Mutational analysis of a minibinder against a DUF1330 domain-containing protein

The target is a DUF1330 domain-containing protein from Alphaproteobacteria.

Target sequence: MAAYLVATVTITDPAPFAEYARGIAGLAERFGGEAVVKGIVTDFVEGSGDPQERVVVTRFPDMASARGYLDSPEYGAAKAHREGAATATIRLIDAPA

Starting binder sequence: SKQEEKDQRLIDTLSKLADENAEEAAVVVEEMIENGSASDRFFAKLYKRLLKKLKENAKDPIRFSIFASALKSIKENVPKGYKLFLKNNQ

In silico complex, binder last:
């Protein structure tokens, strides 16, 4: 079983978001994470969302690795820059690799 | 000035982000273009920095393509910023 971190993000203030993005650059990889999906939503086939909504799916070796990343001091420091700069929904999924 | 200092800090942040994750830096640049959150002067300076990144990454086709696309987007969507870059870097 692997852990998938599924993030849906809309950037509202690019300047502080850039600080967040820099703070987490390469961080997930230090916990064994690998981005398997990354992109802006091309089309809302059914339903609705923000026009510039981004989706990132990161696969971790296990749930402990994913939680280690999310609980890390580096993630916490970076996350502070994201507050007010983006809206985000972040989910963890336990699923086959 | 304080605005010039803020602009330079953001350019430096984007430059470091581009080194660490070029795709993410491009996302931020495109968002700034779309929501009109930065001046022509900012984009002139950013264009100069991204052009340096393009040259530094001439042997990395993925990173080169990302920087080339961002430069093209500034040229097309922020033409006054691009023209100011040309004026300042004759």
């Amino acid at each position: 079983m692997a852990a998938y971190l599924v993030a849906t993000v809309t950037i509202t203030d690019p300047a502080p978001f850039a600080e967040y993005a820099r703070g987490i650059a390469g961080l997930a990889e230090r916990f064994g994470g690998e981005a398997v999906v990354k992109g802006i939503v091309t089309d809302f086939v059914e339903g609705s969302g923000d026009p510039q909504e981004r989706v990132v799916v990161t696969r971790f070796p296990d749930m402990a690795s994913a939680r280690g990343y999310l609980d890390s001091p580096e993630y916490g420091a970076a996350k502070a820059h994201r507050e007010g700069a983006a809206t985000a929904t972040i989910r963890l999924i336990d699923a086959p690799a | 000035s304080k605005q010039e200092e803020k602009d330079q800090r953001l350019i430096d942040t984007l430059s470091k982000l581009a080194d660490e994750n070029a795709e993410e830096a491009a996302v931020v640049v495109e968002e700034m273009i779309e929501n009109g959150s930065a001046s022509d002067r900012f984009f002139a300076k950013l264009y100069k920095r991204l052009l340096k990144k393009l040259k530094e990454n001439a042997k990395d086709p993925i990173r080169f393509s990302i920087f080339a696309s961002a430069l093209k987007s500034i040229k097309e969507n922020v033409p006054k910023g691009y023209k100011l870059f040309l004026k300042n870097n004759q």

All structures and changes in binding described here are predictions, not measurements.

1. Val28→Ile, in the binder's second helix, is predicted to destabilize the complex. Valine rests against target Pro14 and Phe17, a hydrophobic patch on a helix. Isoleucine adds only one carbon, yet the variant cannot be placed reliably, so no new contacts explain the loss. The starting design is retained.

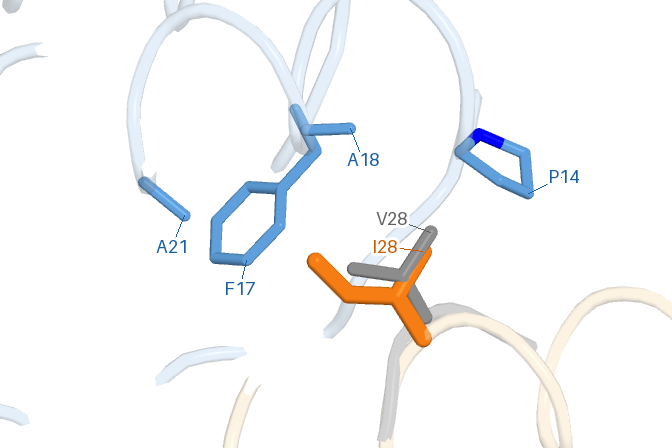
Binder Val28→Ile beside target Pro14, Phe17, Ala18 and Ala21, with the old side chain gray, the new one orange and target residues blue. These views use one predicted model apiece and draw its polar contacts as dashes; the text follows the consensus of the predictions, so the two can differ.

2. Glu24→Asp, also in the second helix, is predicted to stabilize the complex. Glutamate forms a salt bridge with target Arg54, whereas aspartate pairs with target Lys38. The charge is unchanged, suggesting that the shorter reach or the new partner suits this site better. This variant becomes the best design so far.

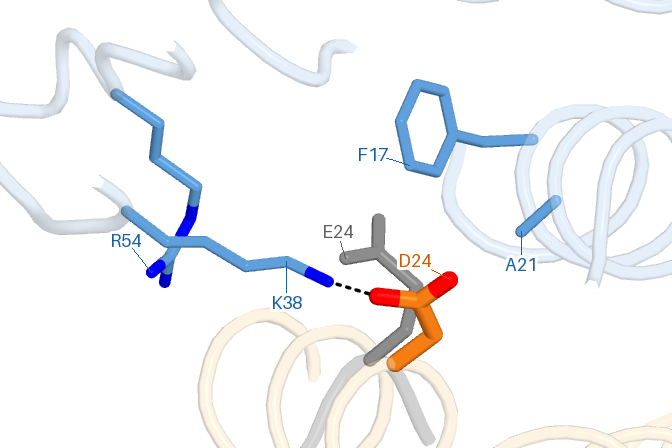
Binder Glu24→Asp with target Lys38 and Arg54.

3. Val28→Ile, now alongside Asp24, leaves predicted stability essentially unchanged. Valine here touches target Phe17 and Ala18, and isoleucine reaches Pro14 as well. The patch appears to tolerate the extra carbon in this background without rewarding it, and Val28 stays.

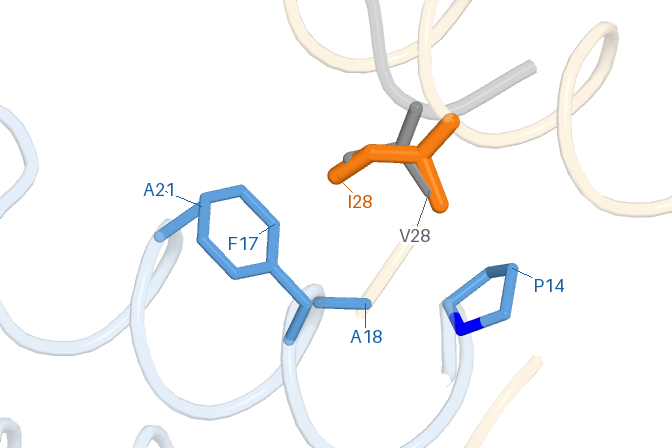
Binder Val28→Ile near target Pro14, Phe17 and Ala18.

4. Leu17→Asp, in the binder's first helix, is predicted to destabilize the complex greatly. Leucine lies against target Ala21 and Arg22, while the variant has no dependable binding mode. Although an acid might pair with arginine, losing nonpolar packing probably costs more. Leucine is kept.

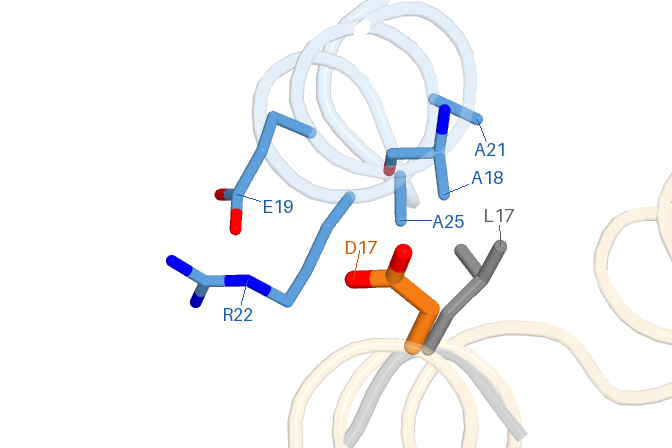
Binder Leu17→Asp, laid onto the earlier design's pose, with target Ala21 and Arg22.

5. A large predicted destabilization follows Thr13→Tyr in the first helix. Threonine fits against target Ala18 and Glu19 and hydrogen-bonds to the latter. The variant's placement is uncertain, but an aromatic ring may be too bulky where these helices meet. The mutation is dropped.

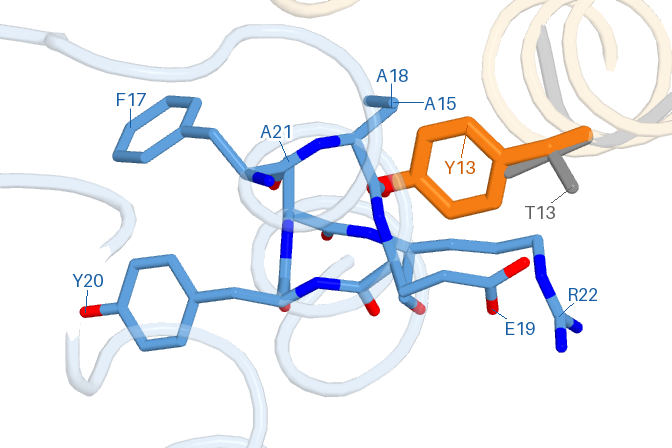
Binder Thr13→Tyr, superimposed on the earlier design's pose, with target Ala18, Glu19 and Arg22.

6. Asp24→Gln/Val28→Tyr is predicted to destabilize the complex severely and is discarded. No reliable arrangement emerges. Glutamine lacks the charge that pairs with target Lys38, and tyrosine may crowd target Phe17 and Ala18, where valine fits. Either mutation could be responsible.

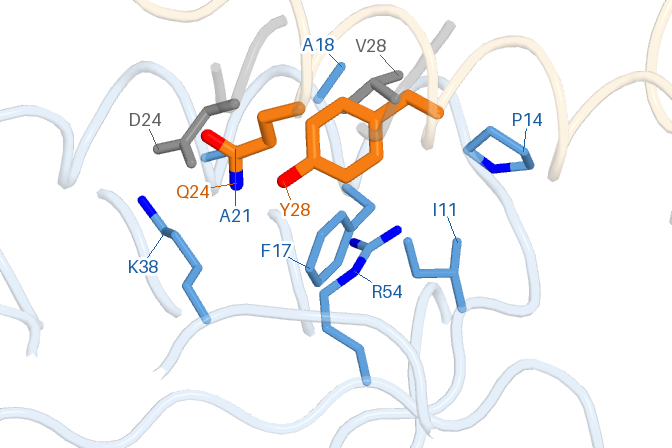
Binder Asp24→Gln/Val28→Tyr with target Pro14, Phe17, Ala18 and Lys38.

7. With Leu17→Ile, the complex is predicted to be far less stable, so leucine stays. Its packing against target Ala21 and Arg22 gives way to an uncertain placement. The two residues share size and hydrophobicity, which points to shape: isoleucine branches nearer the backbone and is less favorable in a helix.

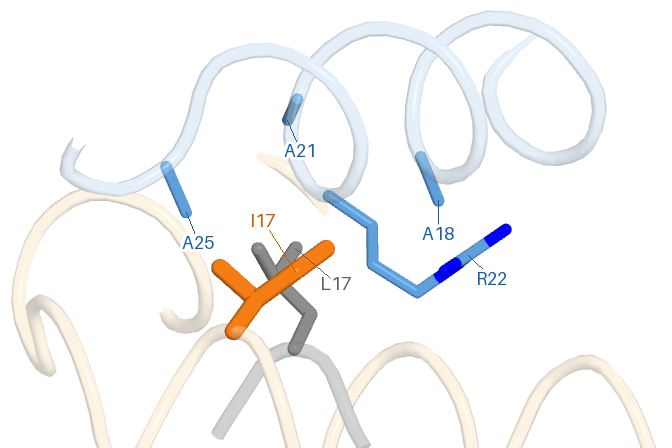
Binder Leu17→Ile beside target Ala21 and Arg22.

8. Thr13→Asn is predicted to destabilize the complex strongly and is not kept. Asparagine can form hydrogen bonds, but no trustworthy structure shows it replacing threonine's bond to target Glu19. Polarity alone seems insufficient, and threonine's compact fit against target Ala18 may also matter.

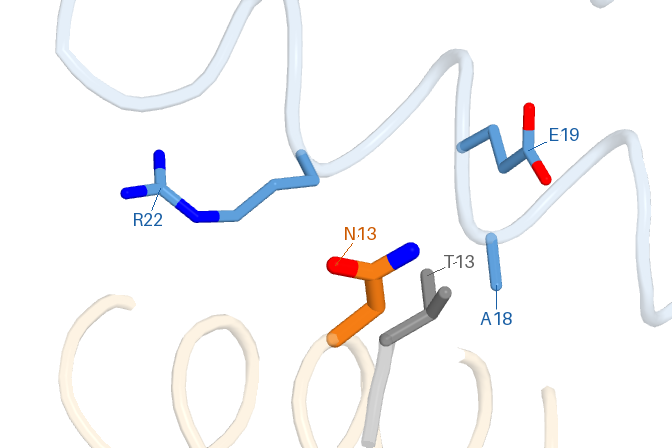
Binder Thr13→Asn with target Ala18, Glu19 and Arg22.

9. Leu17→Met/Glu34→Arg alters both helices and is predicted to destabilize the complex greatly. Beforehand, leucine meets target Ala21 and Arg22, and glutamate hydrogen-bonds to Gln52 in a target loop. The variant cannot be positioned with confidence, and this round does not separate the two mutations. Neither is carried forward.

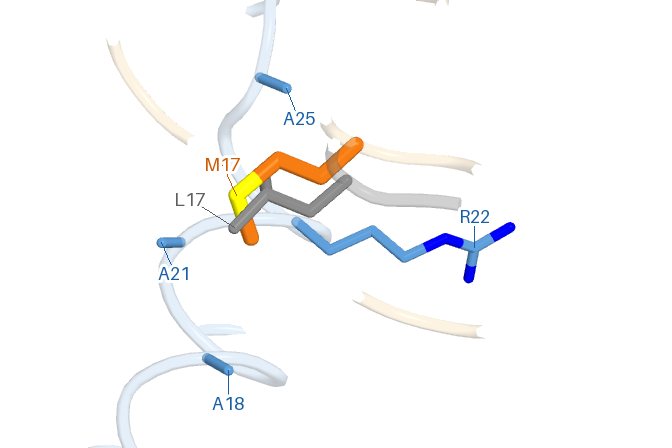
Binder Leu17→Met near target Ala21, Arg22 and Ala25.

10. For Val28→Glu, the prediction is a large destabilization, and valine is retained. Its contacts with target Phe17 and Ala18 have no well-defined replacement. A likely cause is the cost of stripping water from a carboxylate to set it against a nonpolar surface.

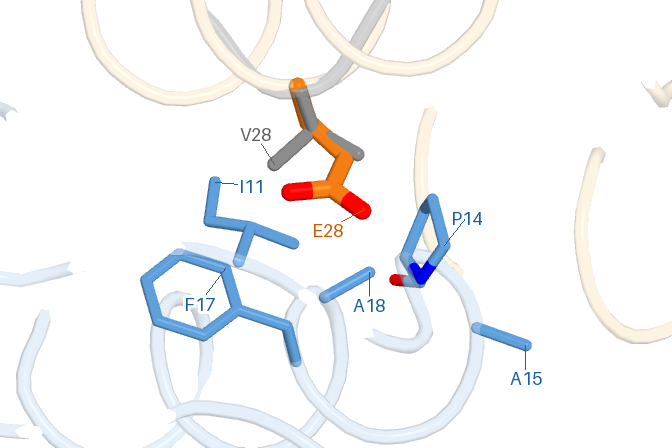
Binder Val28→Glu, laid onto the earlier design's pose, with target Pro14, Phe17 and Ala18.

11. Thr13→Arg/Val28→Asn is predicted to destabilize the complex sharply and is set aside. A long cation replaces the small hydrogen-bond partner of target Glu19, and a polar amide replaces the hydrophobic contact with target Phe17 and Ala18. Either could harm the fit, but the variant's geometry is unresolved.

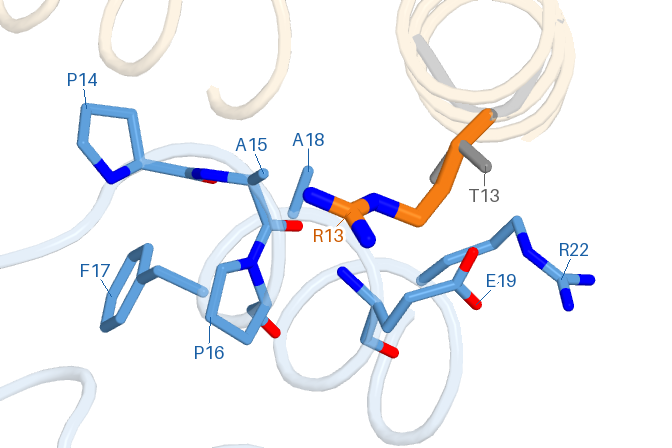
Binder Thr13→Arg, overlaid on the earlier design's pose, with target Ala18, Glu19 and Arg22.

12. Lys16→Glu, in the first helix, is predicted to stabilize the complex greatly. Lysine lies against target Arg22, bringing like charges together. Glutamate keeps the packing and adds a salt bridge, and binder Thr13 now touches the same arginine. Turning repulsion into attraction probably explains the gain, and Glu16 joins Asp24 in the best design so far.

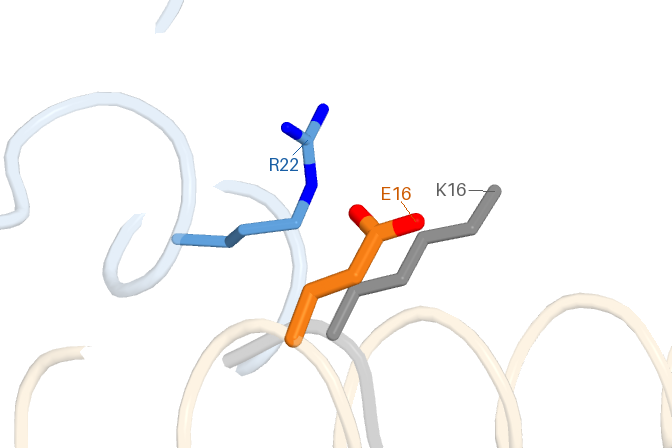
Binder Lys16→Glu beside target Arg22.

13. Glu20→Phe, one turn further along the first helix, is predicted to stabilize the complex and is carried forward. Both side chains contact Ala25 in a target loop. The partner is unchanged, but an aromatic ring plausibly covers its methyl group better than a charged side chain does.

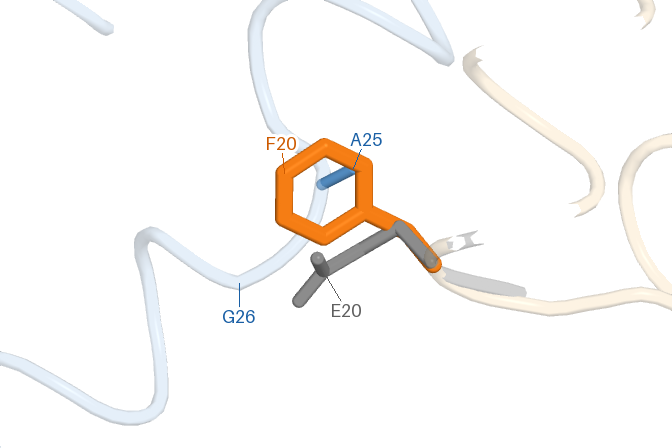
Binder Glu20→Phe with target Ala25 and Gly26.

14. Together, Val28→Ile/Glu34→Arg are predicted to stabilize the complex, and both enter the best design so far. Isoleucine keeps valine's contacts with target Pro14, Phe17 and Ala18, while arginine settles against target Gln52, which glutamate only grazes in this background. Round 3 hints that isoleucine adds little, but the binder has since changed, so neither mutation can be credited alone.

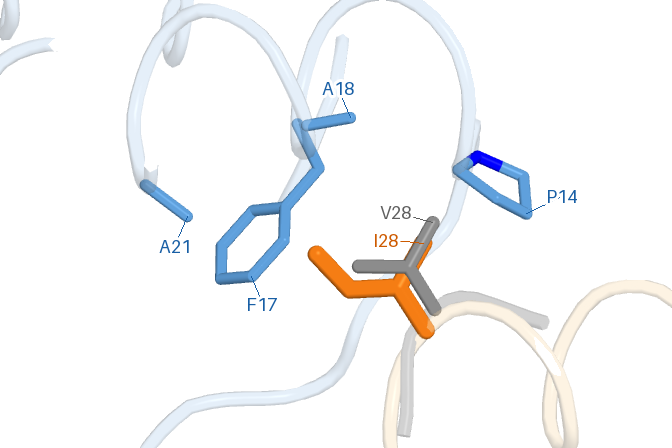
Binder Val28→Ile against target Pro14, Phe17 and Ala18.

15. Asp24→Glu/Asn35→Leu, both in the second helix, is predicted to destabilize the complex and is not adopted. The salt bridge moves from target Lys38 to Arg54, while leucine, like asparagine, touches target Pro14. Binder Glu31 loses contact with that proline, and binder Leu17 gains contact with target Arg22. Round 2 makes the longer acid a suspect, leaving the effect of Leu35 unclear.

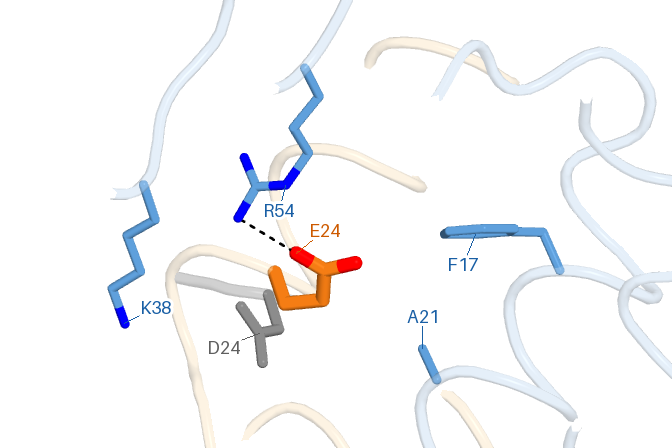
Binder Asp24→Glu near target Lys38 and Arg54.

16. Predicted stability falls with Thr13→Ser/Glu16→Ile, and the pair is dropped. Serine preserves the hydrogen bond to target Glu19 but loses packing against it and target Ala18. Isoleucine still touches target Arg22 but cannot form a salt bridge. Either loss may matter, and a new contact between binder Phe20 and target Gly26 apparently does not compensate.

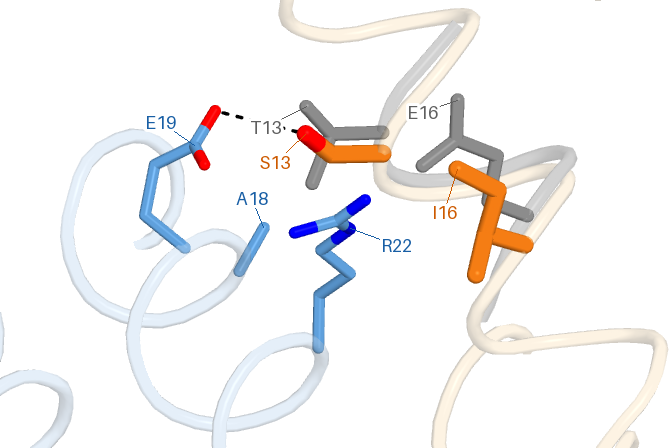
Binder Thr13→Ser/Glu16→Ile with target Ala18, Glu19 and Arg22.

17. Asn21→Asp, in the loop between the two binder helices, is predicted to be about neutral. Asparagine only brushes target Lys38, whereas aspartate forms a salt bridge with it. Binder Asp24 also gains a bridge to target Arg54, and binder Phe20 reaches target Gly26. The added contacts bring no clear benefit, perhaps because clustering acids has its own cost. Asn21 remains.

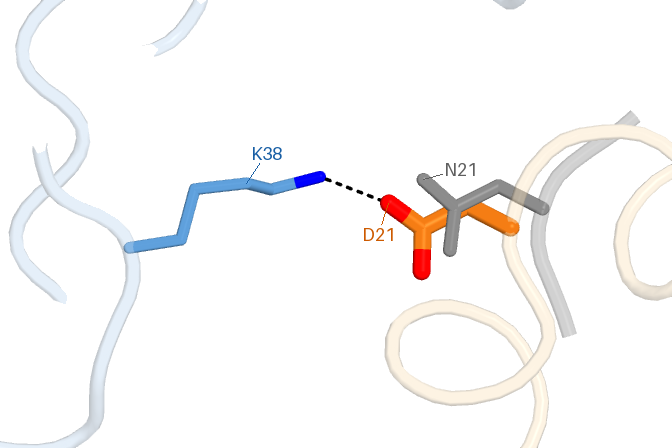
Binder Asn21→Asp beside target Lys38.

18. Leu17→Met/Ile28→Phe is predicted to destabilize the complex severely and is rejected. Leucine's contact with target Ala21 and isoleucine's with target Pro14, Phe17 and Ala18 give way to an unreliable placement. The ring may be too large, or methionine a poor substitute for leucine's shape, but neither is tested alone.

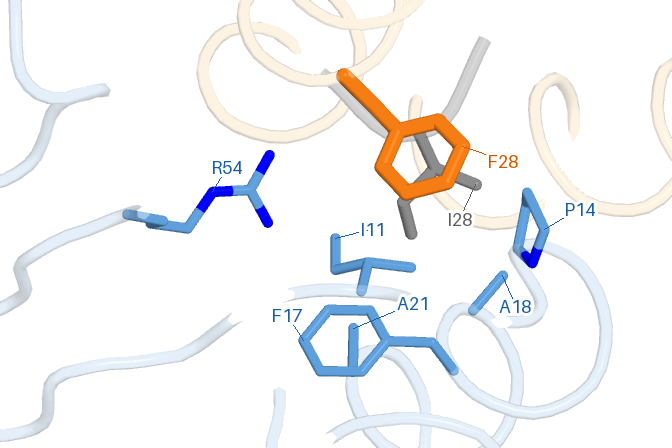
Binder Ile28→Phe with target Pro14, Phe17 and Ala18.

19. Asp24→Glu on its own is predicted to destabilize the complex, so aspartate stays. The salt bridge again shifts from target Lys38 to Arg54, and binder Val27 loses its packing against that arginine. In agreement with round 2, the length of the acid appears to select its partner.

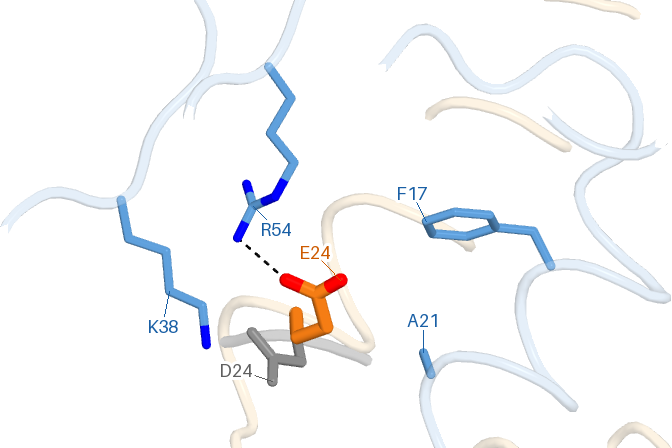
Binder Asp24→Glu with target Phe17, Ala21, Lys38 and Arg54.

The best design overall comes from round 14 and carries Lys16→Glu/Glu20→Phe/Glu24→Asp/Val28→Ile/Glu34→Arg. It is predicted to form a far more stable complex than the starting design, with a confidently modelled interface.

Final binder sequence: SKQEEKDQRLIDTLSELADFNAEDAAVIVEEMIRNGSASDRFFAKLYKRLLKKLKENAKDPIRFSIFASALKSIKENVPKGYKLFLKNNQ

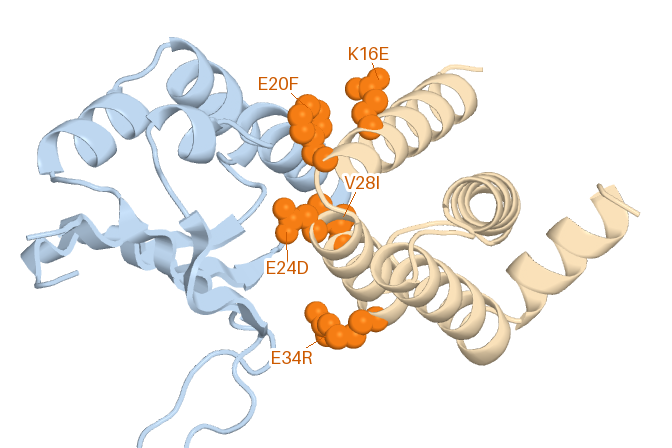
The whole final complex, with the target pale blue, the binder pale orange and side chains that differ from the start as orange spheres.

The predictions favor a binder that fits closely against the target's helical face from Pro14 to Arg22 and complements the positive charges nearby. On the binder's first helix, this means threonine at 13 to pack and hydrogen-bond with target Glu19, glutamate at 16 to pair with target Arg22, leucine at 17 against target Ala21, and phenylalanine at 20 over target Ala25. On the second, it means the short acid aspartate at 24 for target Lys38, and valine or isoleucine at 28 for target Pro14, Phe17 and Ala18. Isoleucine is favored only together with Arg34, which meets target Gln52. Binder Leu10, Val27, Glu31 and Met32 add packing but are never varied, and Asn35 is changed only within a pair.

The predictions disfavor lysine at binder position 16, a longer acid at 24, a negative charge at 28, and every tested variant that replaces Thr13 or Leu17, even conservatively. Aromatic rings and asparagine at 28 also look unsuitable, although they appear only in double mutants.